Shaping a nanobody against a ubiquitin-like domain

A protein surface that mixes aromatic rings with charged and polar groups poses a double problem: a binder must cover the rings without stranding their polar neighbours away from water. The site considered here, on the ubiquitin-like domain-containing protein from Kwoniella, was of this kind, with tyrosine, phenylalanine and proline set among arginine and threonine on strands bordered by loops.

The target sequence was: MSPNKEIQVTLYEIKRVENGRPVCDNKPYPSTIRMNEKLEMLFNKWQKEREPETPLREFEFLLYQRRHDEPETGMTSGGGQSPNKGAIRLKGDQTPEQVHMQDGARIFVKREDLQCSTEQEPQVA

The starting nanobody was: EVQLLESGGGEVQPGGSLRLSCAASGFTSDIPDMSWYRQAPGKQREWVSVIYSGGGTNYAESVKGRFTISRDNAKNTLYLQMSSLRAEDTAVYYCTSLGVGAGPSVLFWEYWGQGTLVTVKP

Predicted starting complex, target first:
Amino acid sequence: MSPNKEIQVTLYEIKRVENGRPVCDNKPYPSTIRMNEKLEMLFNKWQKEREPETPLREFEFLLYQRRHDEPETGMTSGGGQSPNKGAIRLKGDQTPEQVHMQDGARIFVKREDLQCSTEQEPQVA
Amino acid sequence: EVQLLESGGGEVQPGGSLRLSCAASGFTSDIPDMSWYRQAPGKQREWVSVIYSGGGTNYAESVKGRFTISRDNAKNTLYLQMSSLRAEDTAVYYCTSLGVGAGPSVLFWEYWGQGTLVTVKP
Repeated sequence: MSPNKEIQVTLYEIKRVENGRPVCDNKPYPSTIRMNEKLEMLFNKWQKEREPETPLREFEFLLYQRRHDEPETGMTSGGGQSPNKGAIRLKGDQTPEQVHMQDGARIFVKREDLQCSTEQEPQVA
Repeated sequence: EVQLLESGGGEVQPGGSLRLSCAASGFTSDIPDMSWYRQAPGKQREWVSVIYSGGGTNYAESVKGRFTISRDNAKNTLYLQMSSLRAEDTAVYYCTSLGVGAGPSVLFWEYWGQGTLVTVKP
């Protein structure tokens, strides 16, 4: 993959926790980044547009990405309800290339002081 | 339980069209996105398209203008309309959704279907 290749990413802000579940902002932030570009460029852009009153250092960014080596076949119903085992905490001085970020990557952003008191599976009526 | 089941794959000539479907069941809460991914033989899985909870869409550069993602809420079904198909579009196509997790250490998890094979013949 070319170091200058541009990929599509989407940031999802977790605004709060309700009953042990993170609640995402319903306004996803689609953006682009080059594979050799420092992630701080993306994070600064997001912060200036979406949370200009909160310093960037108060947020953490989590990359969730399914590994390419997951089994091709299997009796996995629901395609892996595996928890965030693929989640990587991102640092601004890293590049997408260094963290093996893929086109279409999902990045979750939340305040560092936001904590889950209890986590539960999504309710299925 | 949340389940995703893809269908609509098959063999097609270059320049042809197919519509993939993903029947979804068990969803009872807000979902930030639903997406299509694909994996060609011997290659890493790649993102194809996303539809967001607010209705916005986006596409990988390689499929822009040829593929259209949509959903039918009444049928609980996600679609991928593919046209102007090329040999390089040959892959297993996967429907995914992203859900927010409830486990002790889980912020979210992914739901994936089993995939449906699309073959574009020379």

All structures were computer models, and effects on binding were predicted from them rather than measured. Numbering ran sequentially along each chain, without an antibody scheme. Each step made one or two substitutions in the incumbent, the best binder so far, and was judged against it.

1. Y52->L replaced a CDR2 tyrosine that hydrogen-bonded to target T10 and lay against target T10, Y12, P28 and P30. The substitution was predicted to be detrimental to binding and was set aside. No reliable pose emerged, so the loss of the ring and its hydroxyl was only a plausible cause.

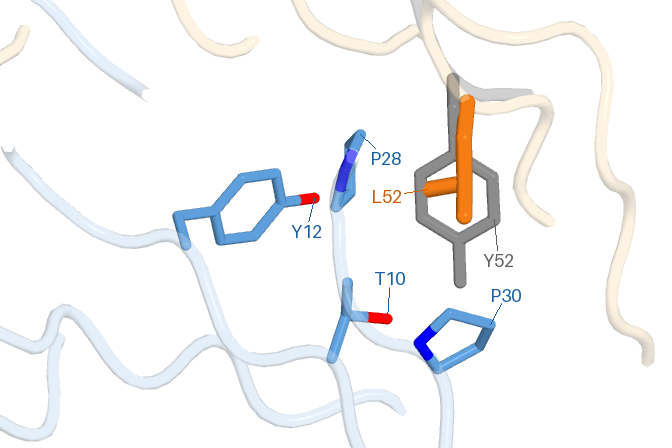
Y52->L beside target T10, Y12, P28 and P30, with the old side chain gray, the new one orange and target residues blue. In every panel, a dashed line is a polar contact in that particular model; the description keeps to bonds found in a majority of the models.

2. Y111->H altered a CDR3 residue that rested on target Q81. The computed verdict was favorable, and H111 entered the incumbent. The histidine had no steady target partner. Binder N58 gained packing against target Q8, while binder Y52 lost contact with target Y12 and binder W112 lost a backbone hydrogen bond to target G79. These changes did not readily explain the gain.

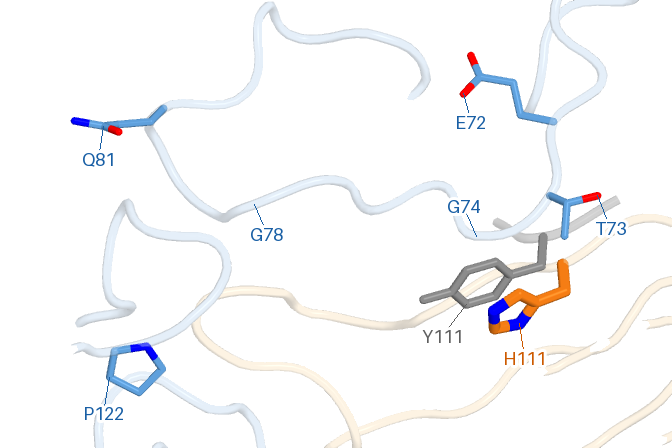
Y111->H with target E72, T73, G74, G78 and Q81.

3. L98->G removed a CDR3 side chain that packed against target R106 and F108. This made for a far worse predicted binder, and L98 stayed. The variant could not be placed with confidence. Glycine probably left a hollow in the interface and may also have loosened the loop.

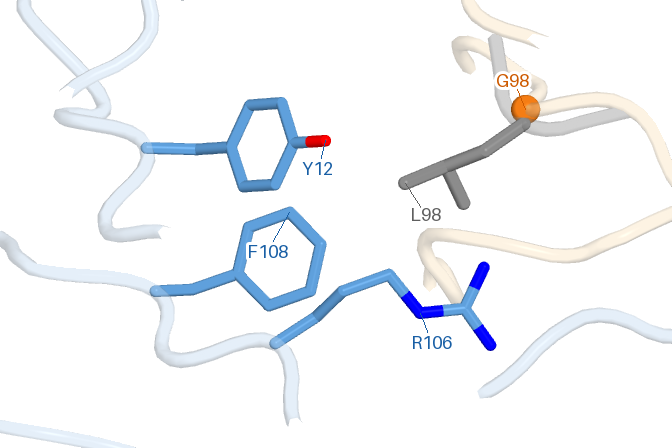
L98->G laid onto the earlier design's pose, with target Y12, R106 and F108.

4. D33->I and F108->M were made together. Binder D33, in CDR1, touched and hydrogen-bonded to target Y12, while binder F108, in CDR3, met the target's own F108. The pair was predicted to be severely detrimental and was dropped. No dependable pose was obtained. Isoleucine could not supply a side-chain hydrogen bond, nor methionine a ring, but neither could be blamed separately.

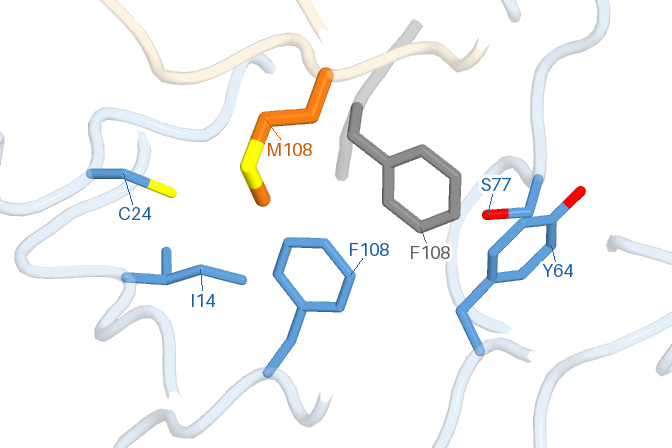
F108->M laid onto the earlier design's pose, with target I14, C24, Y64 and F108.

5. L98->Y and G101->D changed the leucine lying against target R106 and F108 and a CDR3 glycine that grazed target P22. The prediction was strongly unfavorable, and the incumbent stood. Without a trustworthy pose, two explanations remained open: a hydroxyl buried at position 98, or a charged, less flexible residue at 101.

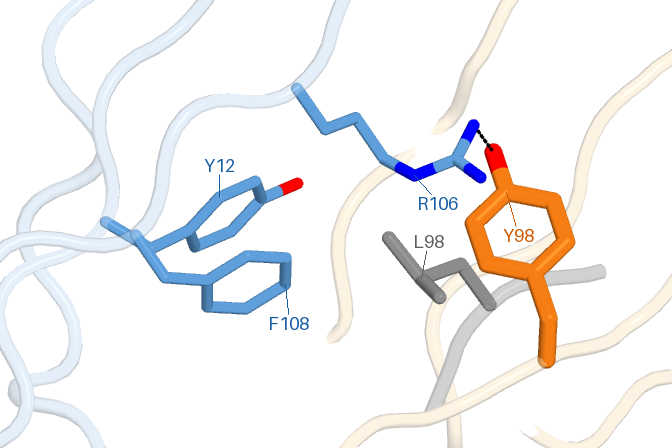
L98->Y with target Y12, R106 and F108.

6. L98->Y was next paired with P104->S, replacing the same leucine and a CDR3 proline that brushed target G20. The pair made for a much poorer predicted binder and was discarded. Again no pose was convincing. Suspicion fell on the tyrosine shared with step 5, although it was never tested alone.

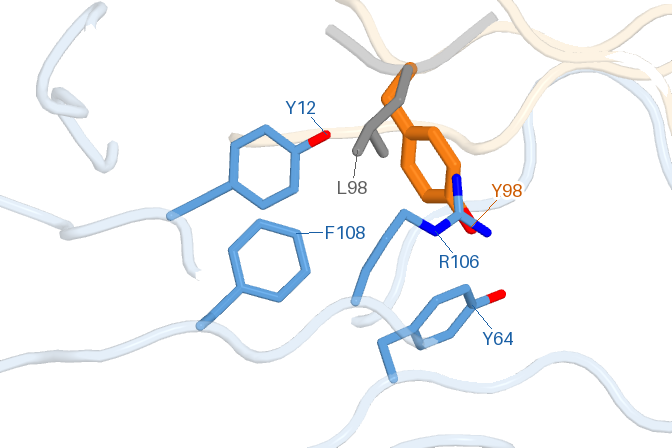
L98->Y laid onto the earlier design's pose, with target Y12, Y64, R106 and F108.

7. P32->L replaced a CDR1 proline that had no lasting contact with the target. It was predicted to be highly beneficial and was carried forward. In a shifted pose, L32 packed against target Y12, C24 and F108; binder Y52 regained target Y12, and binder L98 reached target Y64. The leucine apparently covered a nonpolar patch that proline had left unused.

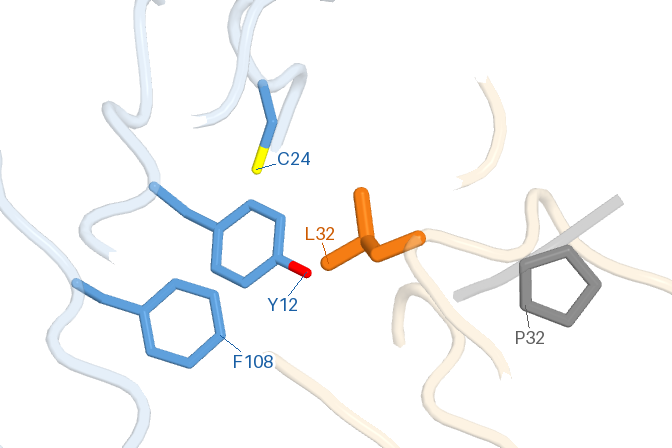
P32->L with target Y12, C24 and F108, the old binder laid onto the new pose.

8. Y52->F removed the hydroxyl that bonded to target T10 from a ring lying on target T10, Y12 and P28. The computed call was unfavorable, so tyrosine was retained. Phenylalanine kept all three packing partners but lost the hydrogen bond, and binder L98 parted from target Y64. The hydroxyl therefore seemed to contribute in its own right.

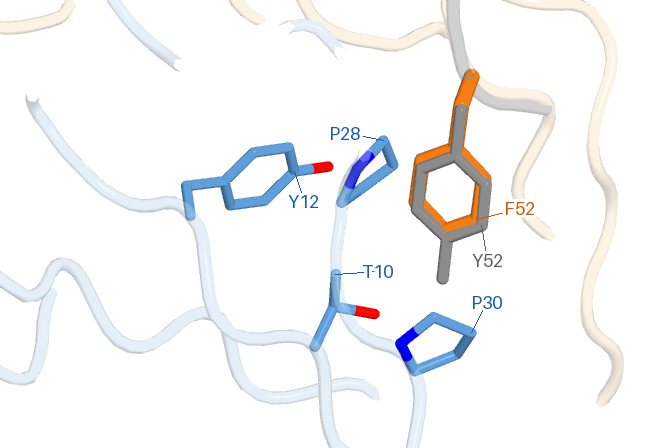
Y52->F with target T10, Y12, P28 and P30.

9. Y52->L exchanged that same tyrosine for an aliphatic residue, now with binder L32 present. It made for a far worse predicted binder and was rejected. Leucine touched target T10, P28 and P30 but lost target Y12 and the hydrogen bond, and new contacts from binder L98, S105 and H111 did not compensate. Comparison with step 8 suggested that the ring mattered as well as the hydroxyl.

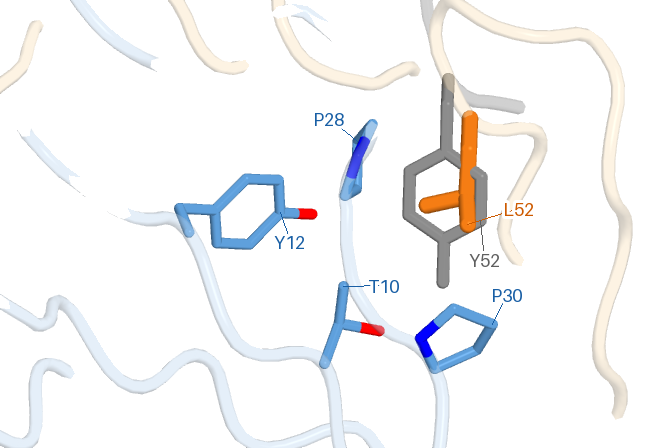
Y52->L with target T10, Y12, P28 and P30.

10. F108->L replaced a binder ring that by now spanned target I14, P22, C24 and F108. The substitution was predicted to harm binding and was not kept. Leucine met only target Y64 and F108, and binder L98 lost its contact with target Y64. The smaller side chain presumably could not cover so broad a nonpolar surface.

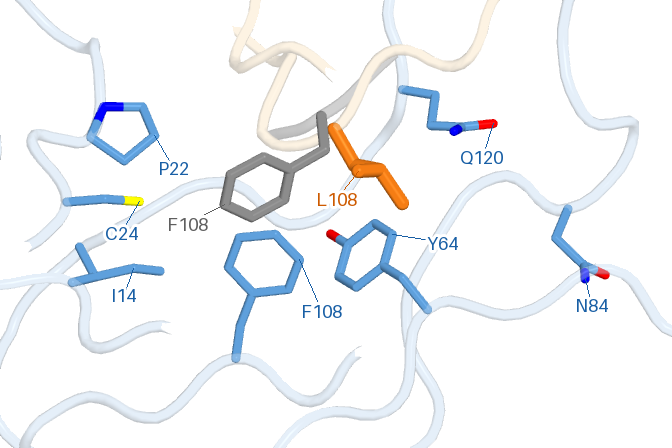
Binder F108->L with target I14, P22, C24, Y64 and F108.

11. W109->E put a carboxylate in place of a CDR3 indole that leaned on target Q81 and P83. The predicted effect was neutral, and the incumbent was unchanged. Glutamate made no persistent contact, which implied that the tryptophan's packing against this target loop had been worth little.

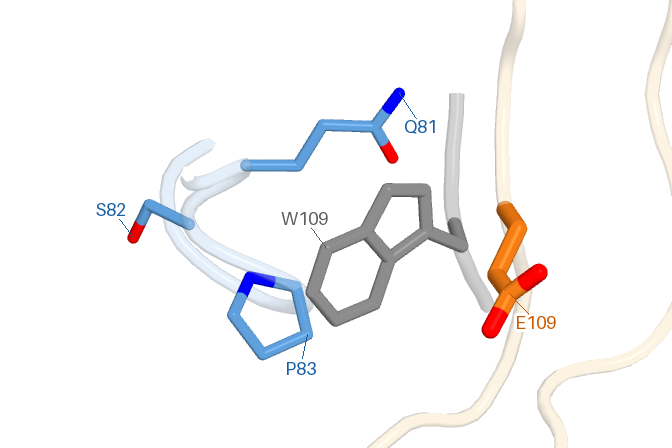
W109->E with target Q81, S82 and P83.

12. L98->F was combined with W109->E; the leucine had touched target Y64 and R106, and the tryptophan target Q81 and P83. The pair made for a better predicted binder, and both were adopted. The pose shifted, with F98 contacting target Y64, R106 and F108, E109 finding no steady partner, and binder F108 leaving target I14 and C24. Since W109->E alone had been neutral, F98 was the likely source of the gain. A flat ring could suit two aromatic neighbours and an arginine, without the hydroxyl that may have troubled steps 5 and 6.

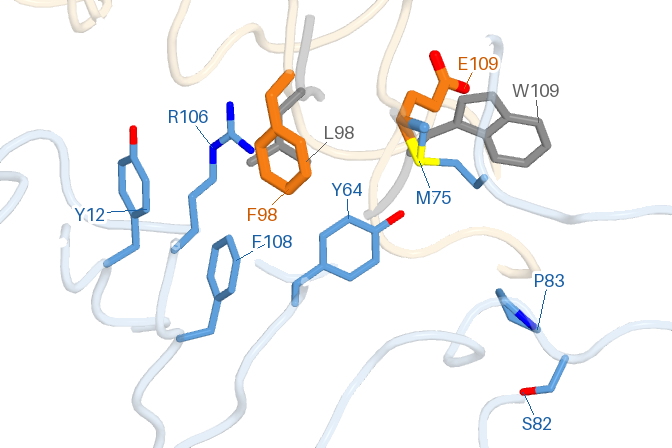
L98->F and W109->E with target Y12, Y64, P83, R106 and F108.

13. G101->Y added a bulky side chain to a glycine whose backbone now hydrogen-bonded to target R21. It was predicted to be detrimental, and glycine remained. The tyrosine lost that bond and formed no stable contact in return. The bond may have depended on a loop shape most accessible to glycine.

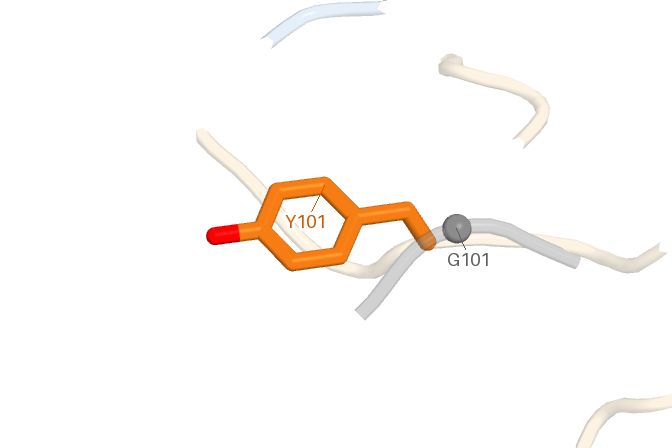
G101->Y, with no target residue near enough to be drawn.

14. F108->N placed a small amide where the binder's ring met target P22, Y64 and F108. The computed verdict was strongly unfavorable, and the ring was kept. Asparagine held only target Y64 in a shifted pose; binder S35 gained a hydrogen bond to target R106, and binder N58 stopped packing against target Q8. Set beside the milder loss with leucine, this suggested a need for both size and nonpolar character.

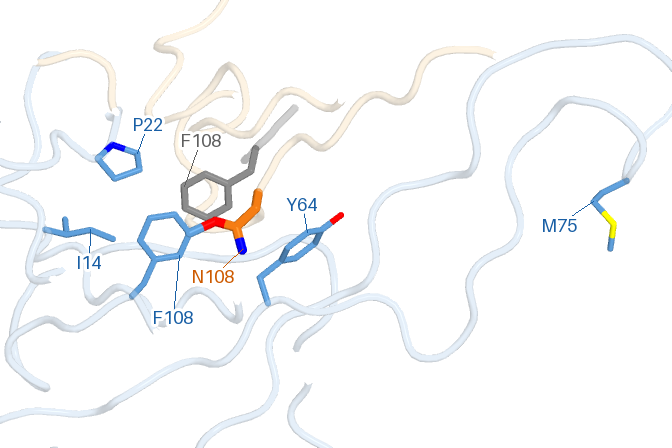
Binder F108->N with target I14, P22, Y64, M75 and F108.

15. G103->S altered a CDR3 glycine that only skimmed target R21. It left predicted binding essentially unchanged and was not adopted. Serine made no regular contact, as might be expected at the margin of an interface.

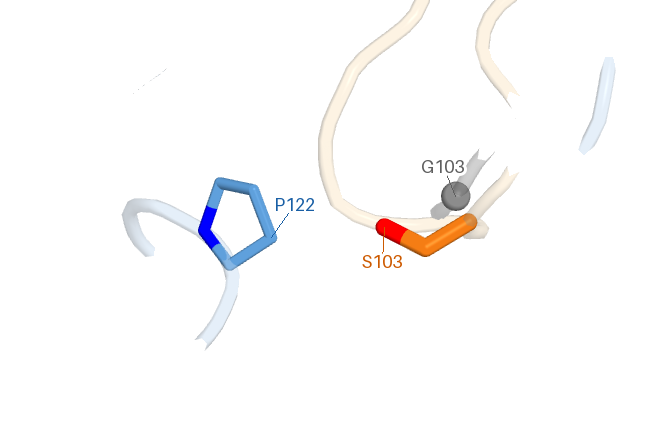
G103->S with target P122.

16. G103->A and S105->T changed that glycine and a nearby serine with no steady target partner. The pair was predicted to be neutral, and the incumbent stood. Neither new residue engaged the target consistently, although binder F98 lost contact with target Y64. This stretch of CDR3 appeared to tolerate small additions.

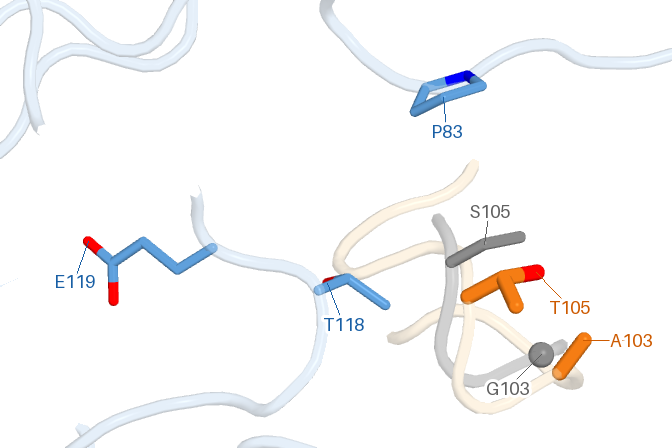
G103->A and S105->T with target P83, T118 and E119.

17. L32->P restored proline where leucine packed against target Y12, C24 and F108 and made a backbone hydrogen bond to target Y12. The prediction was strongly unfavorable, and leucine stayed. The pose shifted and proline kept none of these contacts. Binder D33 gained packing against target Y12 but lost its salt bridge to target R106, suggesting that L32 both covered the patch and helped to position its neighbour.

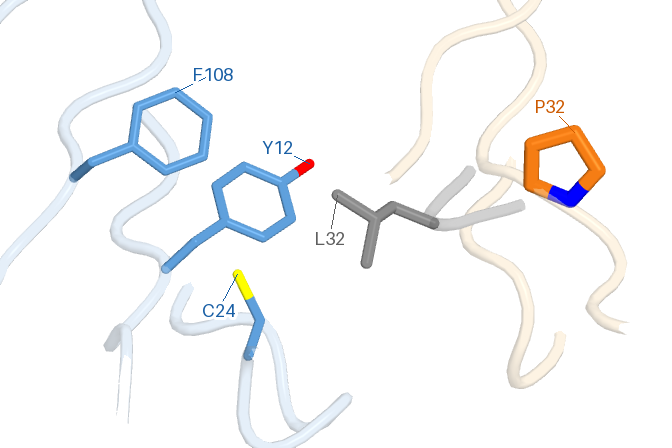
L32->P with target Y12, C24 and F108.

18. V100->P and A102->R replaced a CDR3 valine resting on target R21 and P22 and an alanine at the fringe of target R21. Predicted binding was about the same, and neither was retained. Proline kept only target P22, and arginine remained peripheral. In the shifted pose binder F108 recovered target I14 and C24, perhaps offsetting the lost contact.

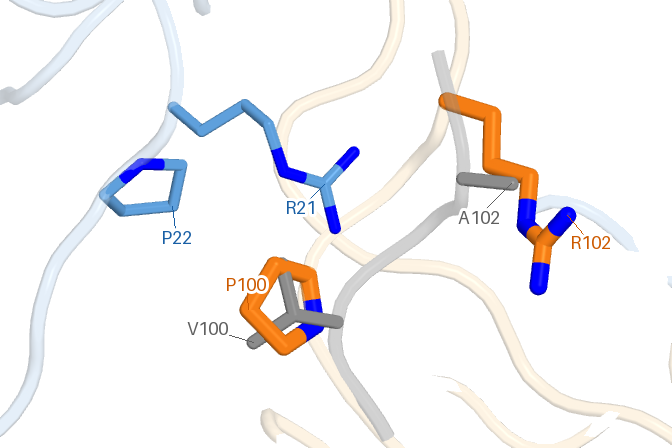
V100->P and A102->R with target R21 and P22.

The best design was the incumbent from step 12, which carried P32->L, L98->F, W109->E and Y111->H. Its interface was modelled with confidence, and it was predicted to bind far better than the starting nanobody.

Its sequence was: EVQLLESGGGEVQPGGSLRLSCAASGFTSDILDMSWYRQAPGKQREWVSVIYSGGGTNYAESVKGRFTISRDNAKNTLYLQMSSLRAEDTAVYYCTSFGVGAGPSVLFEEHWGQGTLVTVKP

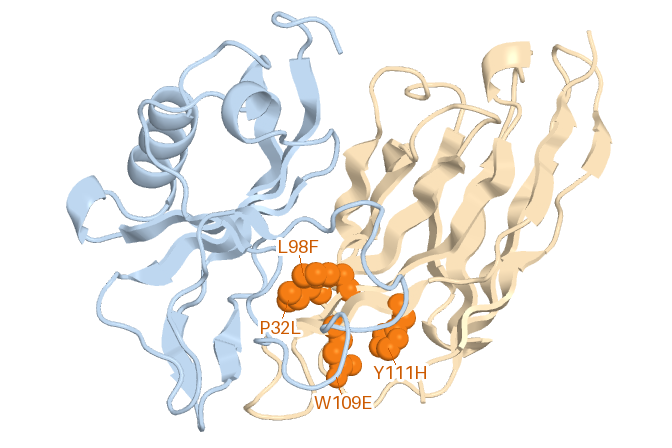
The whole final complex, with the target pale blue, the binder pale orange and the side chains that differ from the start as orange spheres.

Overall, the predictions favored a binder that surrounded target F108 with three nonpolar side chains: leucine at position 32, also covering target Y12 and C24, and phenylalanines at 98 and 108, both also meeting target Y64. They favored tyrosine at binder position 52, with its ring against target Y12 and P28 and a hydrogen bond to target T10, and glycine at 101, whose backbone bonded to target R21. In the final model, binder D33 and E110 paired with target R106, E110 also paired with target R66, and binder W47 and N58 met target Q8, although none of these was varied alone.

The predictions disfavored proline at binder position 32, glycine at 98, a bulky ring at 101, smaller or polar residues at 108, and loss of the hydroxyl or ring at 52. Tyrosine at 98 was suspect, though only on the evidence of paired substitutions. Binder positions 100, 102, 103, 105 and 109 tolerated the replacements tried, and histidine was preferred to tyrosine at 111 for no evident structural reason. The favored arrangement was close nonpolar cover for the target's rings, with polar partners for the threonine and arginines beside them.